Designing a minibinder against PF1756

The target is the UPF0145 protein PF1756, with this sequence: MVNIMDEIIVVTTPTIPGYKIIEVKGIARGGIVMATHLGRDILALLRNIKGGEVKEYTQMMAEAREEALRRMIEHAKKLGANAVVNFRFATSNVGGGMAEVYAYGTAVVVEREK

The binder starts as: NKIKRKIREIKRLIRELKKIIRNLQARYDDYMADGSHSEEDKADYREYFEYSRRHLKRLVRIFKRALRKLQRALAAQ

Predicted structure:
């Protein structure tokens, strides 16, 4: 998947067709905190409650993933990269009932191939 | 009673979320008090913390609204 945000290319693949990687800048990461164990049980709990709470909850989860992605892109920019390859989302337990949702990938400098 | 069970579960989740928000605040306070972090690192962590706190507080509000709706439904039985 290609996502261009302020001219940063983001892909899930290790390479970008038409571009060569000329430098690796490091690991780009962005994350936000979520509560552990909320996904499946919450949808069951909110199901059949009129007024849109299920929809609002699912919209919040999508917004959180997009914020994590946005933060990863900002981190890649600070590293001096113009692309992120091997982009993934991940979740890790960070203690205290908290999980973190991450976007992460390899921050690189790419140039168009001649 | 299915409604009563859902009410108990949502009350438990609200309590758990409030504890999580306190834990997030404590991590933030510790991070900011640690002299080893640069001002740039602290500014980045503040943005992460503020977004995460708003996210969790919004979830508390969703659960509180759902709780009130379930309580009304129980009263109408």
């Amino acid at each position: 998947m290609v996502n261009i945000m302020d001219e940063i290319i983001v892909v899930t693949t290790p390479t970008i067709p038409g571009y060569k990687i000329i430098e690796v800048k490091g690991i780009a990461r962005g994350g936000i905190v979520m509560a552990t164990h909320l996904g499946r049980d919450i949808l069951a709990l909110l199901r059949n409650i009129k007024g849109g709470e299920v929809k609002e909850y699912t919209q919040m989860m999508a917004e959180a993933r997009e914020e994590a992605l946005r933060r990863m892109i900002e981190h890649a920019k600070k590293l001096g990269a113009n692309a992120v390859v091997n982009f993934r989302f991940a979740t890790s337990n960070v203690g205290g009932g908290m999980a973190e949702v991450y976007a992460y990938g390899t921050a690189v400098v790419v140039e168009r191939e001649k | 009673n299915k409604i009563k069970r859902k009410i108990r579960e949502i009350k438990r989740l609200i309590r758990e979320l409030k504890k999580i928000i306190r834990n997030l605040q404590a991590r933030y306070d510790d991070y900011m008090a640690d002299g080893s972090h640069s001002e740039e690192d602290k500014a980045d962590y503040r943005e992460y913390f503020e977004y995460s706190r708003r996210h969790l507080k919004r979830l508390v509000r969703i659960f509180k609204r759902a709780l009130r709706k379930l309580q009304r439904a129980l009263a109408a039985q």

The structures and outcomes described here are all computed predictions, with no binding measurements behind them.

The first variant is Phe63Leu, in the binder's second helix, where the phenylalanine rests against target Ile42. Assuming the binder acquires this edit, the complex is predicted to be more stable. Leucine keeps Ile42 and also reaches target Leu46, so a smaller aliphatic side chain probably fits this greasy helical surface better than a rigid ring. The variant becomes the incumbent, the design that further edits are made on and compared with.

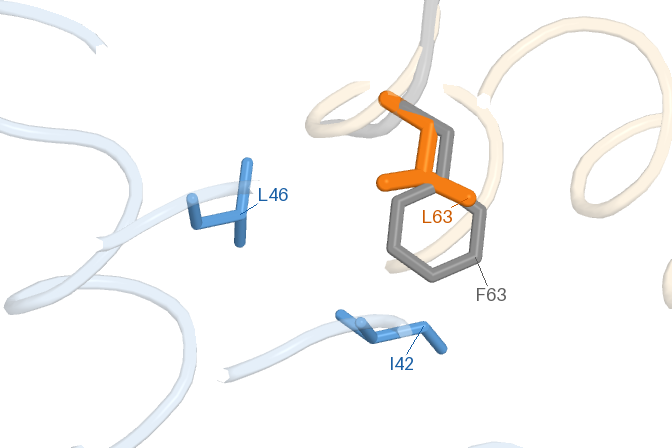
Phe63Leu, with the old side chain in gray, the new one in orange, and target Ile42 and Leu46 in blue. Dashes in these pictures mark polar contacts in a single prediction; the discussion ignores those that don't recur across predictions.

Leu63Tyr replaces that same leucine beside target Ile42 and Leu46. Adding it to the binder should make binding much weaker. Tyrosine holds Ile42 but loses Leu46. It brings back a ring and adds a hydroxyl, which is likely costly among nonpolar neighbors. Leu63 stays.

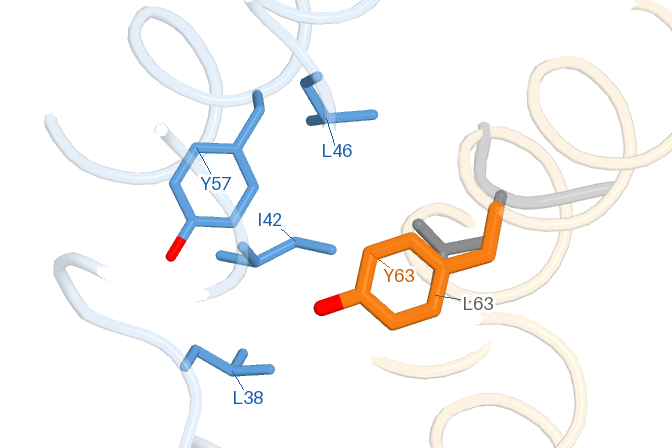
Leu63Tyr beside target Leu38, Ile42, Leu46 and Tyr57.

Arg27Ala + Leu56Met edits both helices. Arg27, in the first, hydrogen-bonds to the backbone of target Val94, while Leu56 lies against target Met34. In predicted binding, this variant is impaired. Methionine adds target Val33, but alanine makes no lasting contact. The missing hydrogen bond is a plausible cause, though the pairing leaves that open, and neither edit is kept.

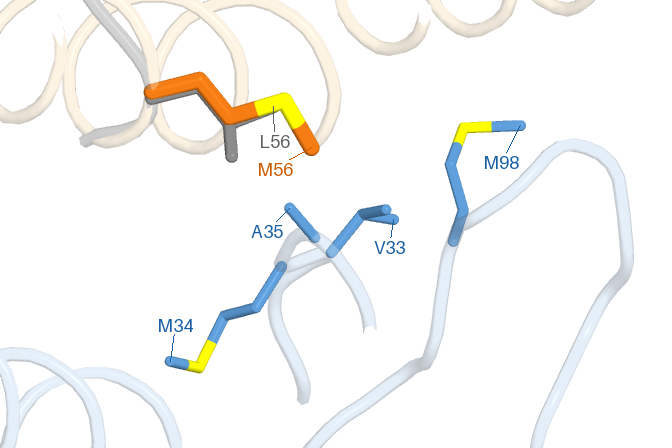
Leu56Met beside target Val33, Met34, Ala35 and Met98.

Leu24Ile + Ile62Asn changes a first-helix leucine touching target Val33 and Met98, and a second-helix isoleucine lying along target Glu53 and Glu56. With both in place, the target is expected to be engaged less well than by the incumbent. Both positions keep their partners, and asparagine adds a hydrogen bond to the Glu53 backbone. That bond may not repay the cost of burying a polar amide, or isoleucine's branching may fit poorly at position 24.

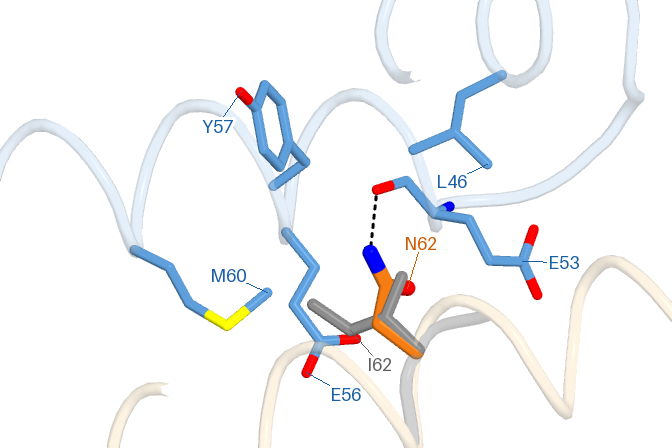
Ile62Asn among target Glu53, Glu56, Tyr57 and Met60.

Asp44Leu + Lys69Arg alters opposite ends of the second helix. Asp44 forms a salt bridge with target Lys78. Lys69 forms one with target Glu53, touches target Ile49 and hydrogen-bonds to the backbone of target Lys50. If the binder takes on both edits, the modelled complex is less stable. Leucine only grazes Lys78, and arginine retains just the Glu53 bridge. Either loss could account for the result.

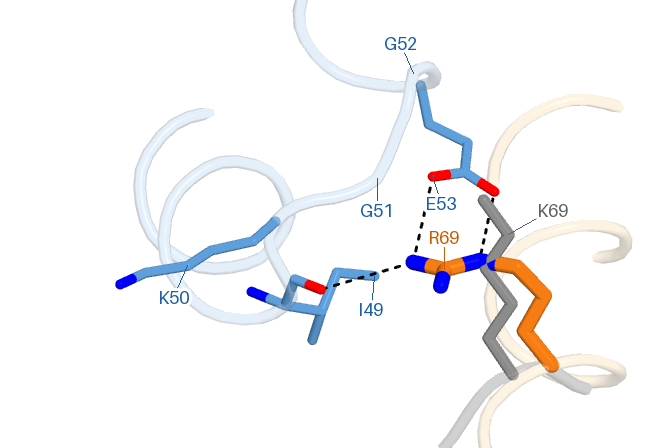
Lys69Arg beside the target stretch from Ile49 to Glu53.

His55Leu + Lys69Glu reverses that lysine's charge and replaces a mid-helix histidine resting on target Met34 and Met60. Together they should make binding about the same. Leucine keeps both methionines and adds target Ala64. Glutamate hydrogen-bonds to the backbone of target Gly51 but sits near the similarly charged target Glu53. Better nonpolar packing may offset the repulsion, or neither edit may matter much. The incumbent stands.

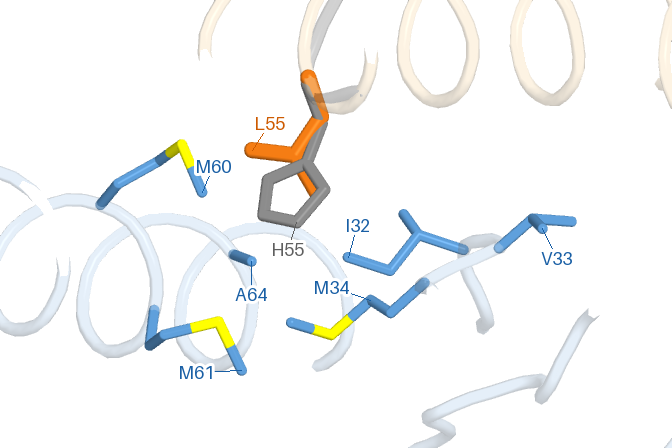
His55Leu among target Met34, Met60, Met61 and Ala64.

Asn23Val replaces a first-helix asparagine that hydrogen-bonds to the backbone of Gly96 in a target loop. Binding-wise, the variant is predicted to be essentially unchanged. Valine cannot form that bond and leans on target Met98 instead, while binder Ile20 picks up target Thr36, His37 and Leu38. This looks like an even trade of polar for nonpolar contact, and it is not carried forward.

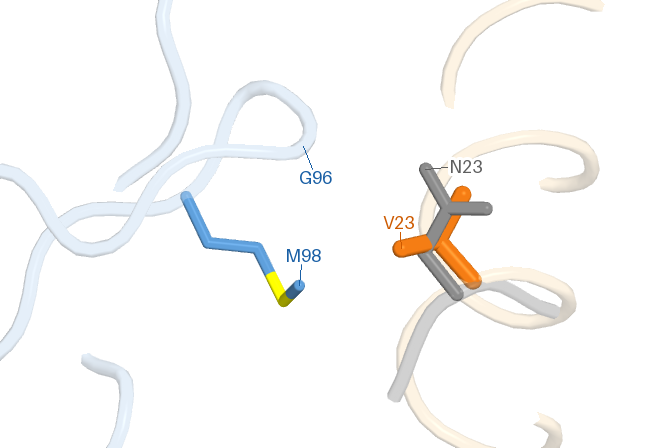
Asn23Val beside target Gly96 and Met98.

Arg54Lys + Gln71Lys changes second-helix residues that have no consistent partner on the target. With these in place, the target should be engaged about as well as by the incumbent. Neither lysine finds a partner either, which probably explains why the swaps matter so little.

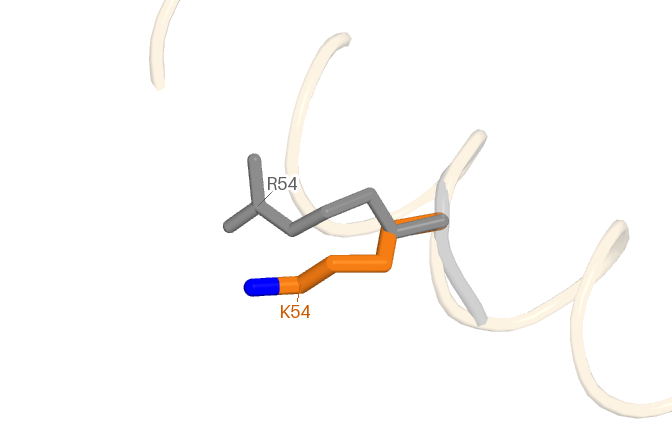
Arg54Lys, with no target residue near enough to draw.

Arg27Tyr returns to the arginine that bonds to the backbone of Val94 in a target strand. Assuming the binder acquires it, the complex is predicted to be about as stable as before. Tyrosine preserves the hydrogen bond and lies against target Met98. Set beside the alanine variant, this suggests that reaching the strand matters more than carrying a positive charge. The incumbent keeps its arginine.

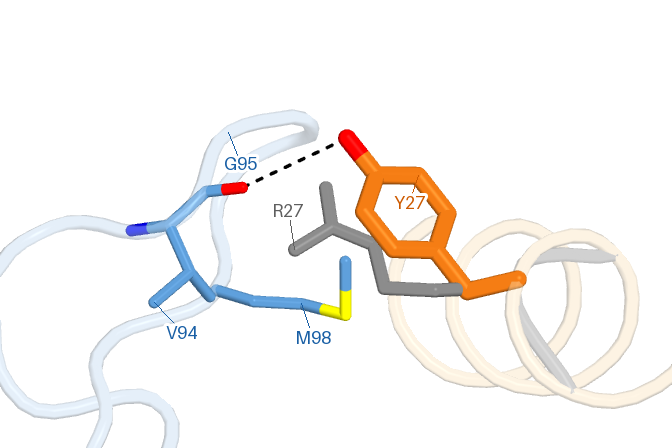
Arg27Tyr beside target Val94, Gly95 and Met98.

Tyr48Thr + Ala66Leu edits the second helix. Tyr48 spreads across target strand residues Gly31, Ile32, Val33 and Glu100, whereas Ala66 only brushes target Leu46, Ile49 and Glu53. Adding the pair should make binding weaker. Threonine gives up the strand contacts for a hydrogen bond to target Arg71, and leucine settles against Ile49. Losing a broad ring over the sheet is the likelier cause, although no variant isolates it.

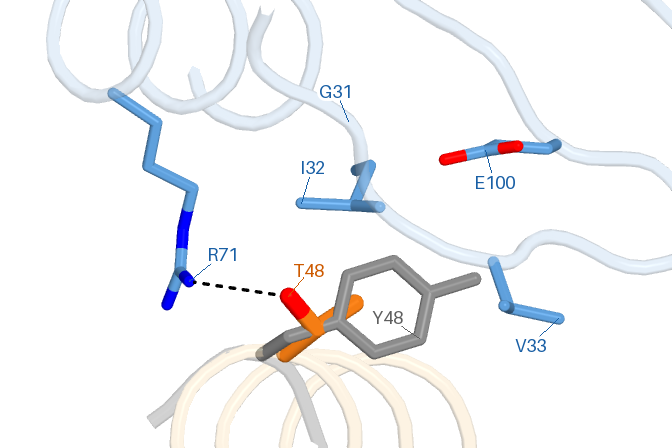
Tyr48Thr with target Gly31, Ile32, Val33, Arg71 and Glu100.

Lys6Leu + Ala66Lys changes the same alanine, along with a first-helix lysine that skims target Leu45 and Asn48. In computed binding, this variant is about level with the incumbent. Leu6 rests on Asn48. Lys66 forms a salt bridge with target Glu53 and hydrogen-bonds to the backbone of target Leu46 and Ile49. Meanwhile, binder Lys69 loses its bond to target Lys50 and binder Leu63 leaves Leu46, so the new contacts may simply displace old ones. Neither edit is retained.

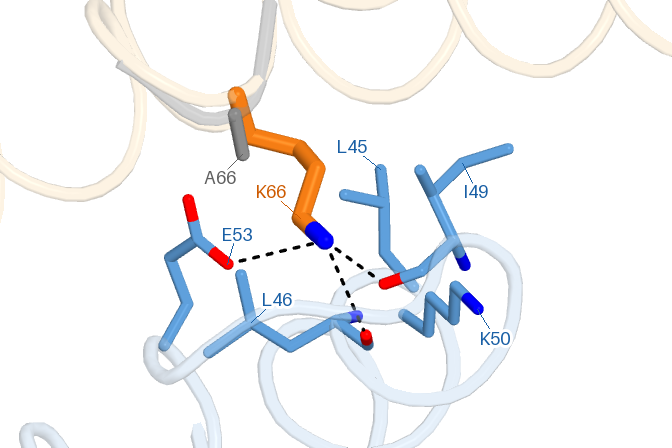
Ala66Lys beside target Leu46, Ile49, Lys50 and Glu53.

Glu47Met replaces a second-helix glutamate whose backbone hydrogen-bonds to target Arg71. With methionine in place, the target is expected to be held about as well as by the incumbent. The new residue makes only glancing contact with Arg71, suggesting that this interaction contributes little. Glu47 remains.

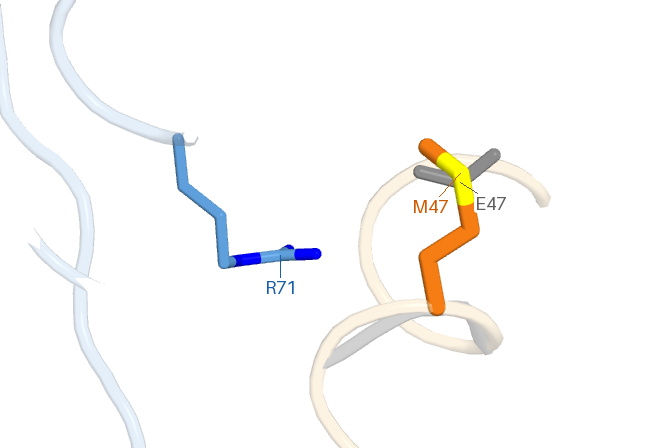
Glu47Met beside target Arg71.

Leu13Tyr + Leu59Trp swaps a leucine in each helix. Leu13 touches target Leu38, Asp41 and Ile42, and Leu59 touches target Ile42, Tyr57 and Met60. If the binder acquires both edits, the complex is predicted to be far less stable. Yet both rings reach further, tyrosine to target Leu45 and tryptophan to target Ala35, Gly39 and Met61. Elsewhere, binder Arg12 loses its salt bridge to Asp41, and binder Leu63 loses target Leu46. The added bulk may prop apart surfaces that the leucines let close.

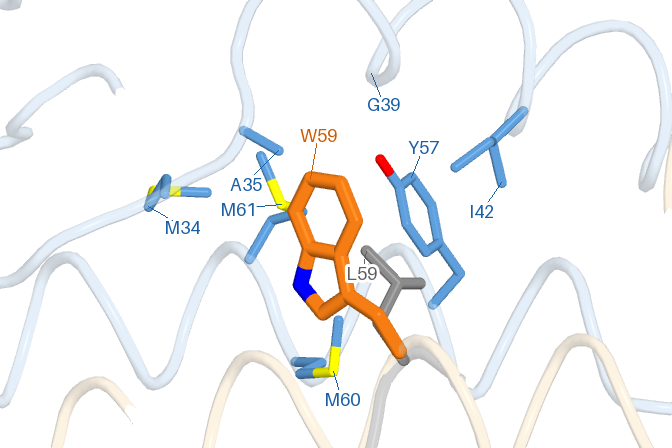
Leu59Trp among target Ala35, Gly39, Ile42, Tyr57, Met60 and Met61.

Leu13Trp + Leu24Trp changes Leu13 again, together with the leucine facing target Val33 and Met98. These edits should weaken binding. Trp13 adds target Leu45, and Trp24 keeps its predecessor's partners. As in the Tyr13 variant, the bridge from binder Arg12 to target Asp41 disappears. That hints that a ring at position 13 crowds its neighbors, though Trp24 may share the blame.

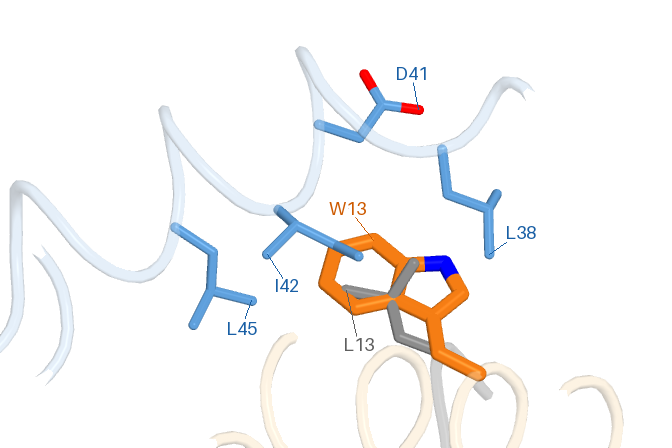
Leu13Trp beside target Leu38, Asp41, Ile42 and Leu45.

Lys6Leu now appears alone, replacing the lysine in light contact with target Leu45 and Asn48. Binding-wise, the prediction is essentially unchanged. Leucine again lies against Asn48, and binder Lys2 hydrogen-bonds to that same residue. This end of the helix seems tolerant, and the result implies that Ala66Lys is roughly neutral in the earlier pair too. The incumbent keeps Lys6.

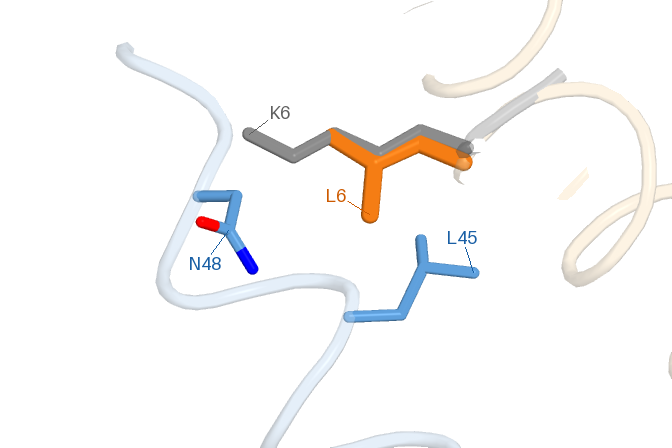
Lys6Leu beside target Leu45 and Asn48.

Ser52Val + Leu70Val alters the second helix, where Ser52 sits against target Val33 and hydrogen-bonds to its backbone, and Leu70 touches target Ile49. Assuming the binder takes both edits, the modelled complex is much less stable. Val70 still reaches Ile49, but Val52 loses the hydrogen bond and only skims target Ile32 and Val33. Nearby, binder Tyr48 slips off target Gly31. A small hydroxyl side chain probably suits this close approach to the strand, although a cost from Leu70Val cannot be excluded.

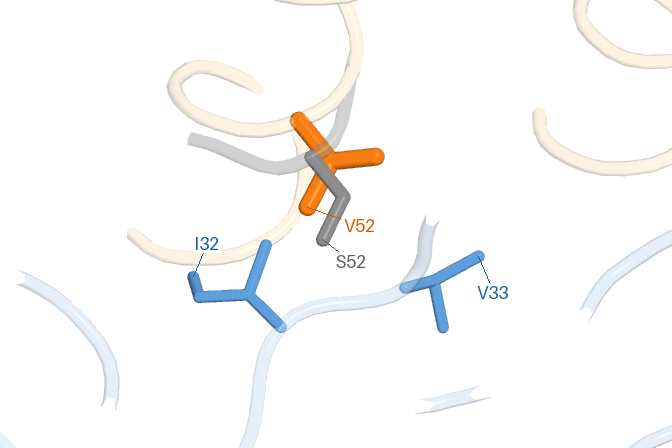
Ser52Val beside target Ile32 and Val33.

Ile10Ala + Ile62Leu replaces a first-helix isoleucine touching target Leu45 and the second-helix one alongside target Glu53 and Glu56. With both in place, the target is predicted to be engaged better than by the incumbent. Ala10 still touches Leu45, and Leu62 adds target Tyr57. Binder Lys6 now hydrogen-bonds to target Asn48 and binder Leu13 reaches Leu45, although binder Leu63 loses target Leu46. Alanine may let the first helix settle closer, leucine may fit better by Tyr57, and both generally favor helices more than isoleucine does. Their contributions cannot be separated, and both are carried forward.

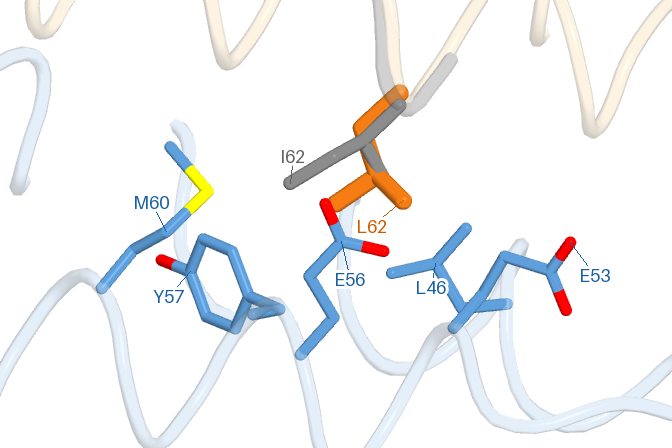
Ile62Leu among target Leu46, Glu53, Glu56, Tyr57 and Met60.

The best design overall is Ile10Ala + Ile62Leu + Phe63Leu. It is predicted to bind far better than the starting design, and its interface is modelled with confidence.

Its sequence is: NKIKRKIREAKRLIRELKKIIRNLQARYDDYMADGSHSEEDKADYREYFEYSRRHLKRLVRLLKRALRKLQRALAAQ

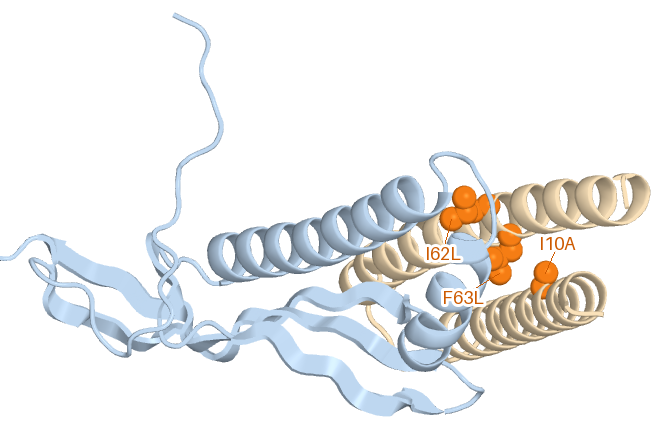
The final complex, with the target in pale blue, the binder in pale orange and the side chains that differ from the start as orange spheres.

Against the target's helical surface, around Leu38, Ile42, Leu45, Tyr57 and Met60, the predictions favor modest aliphatic side chains: leucine at binder positions 13, 59, 62 and 63, and alanine at 10. The evidence is cleanest at 63, where single edits put leucine above both phenylalanine and tyrosine. The other preferences rest on paired edits.

Against the target's strands, the predictions favor keeping the broad ring of binder Tyr48, the small hydroxyl of Ser52 for the target's Val33 backbone, leucine at 24, and a long hydrogen-bonding residue at 27, where arginine and tyrosine both reach target Val94. Here too, the apparent costs of replacement come from pairs. Binder Asp44 may be worth keeping opposite target Lys78, while binder positions 6, 23, 47, 54 and 71 tolerate the substitutions tried.

The predictions argue against aromatic bulk at binder position 63 and probably at 13 and 59, and more tentatively against a polar residue at 62 or giving up the backbone hydrogen bonds made from 27 and 52. Touching more of this target is not enough: the favored side chains are those that fit the available space and preserve the hold on its strands.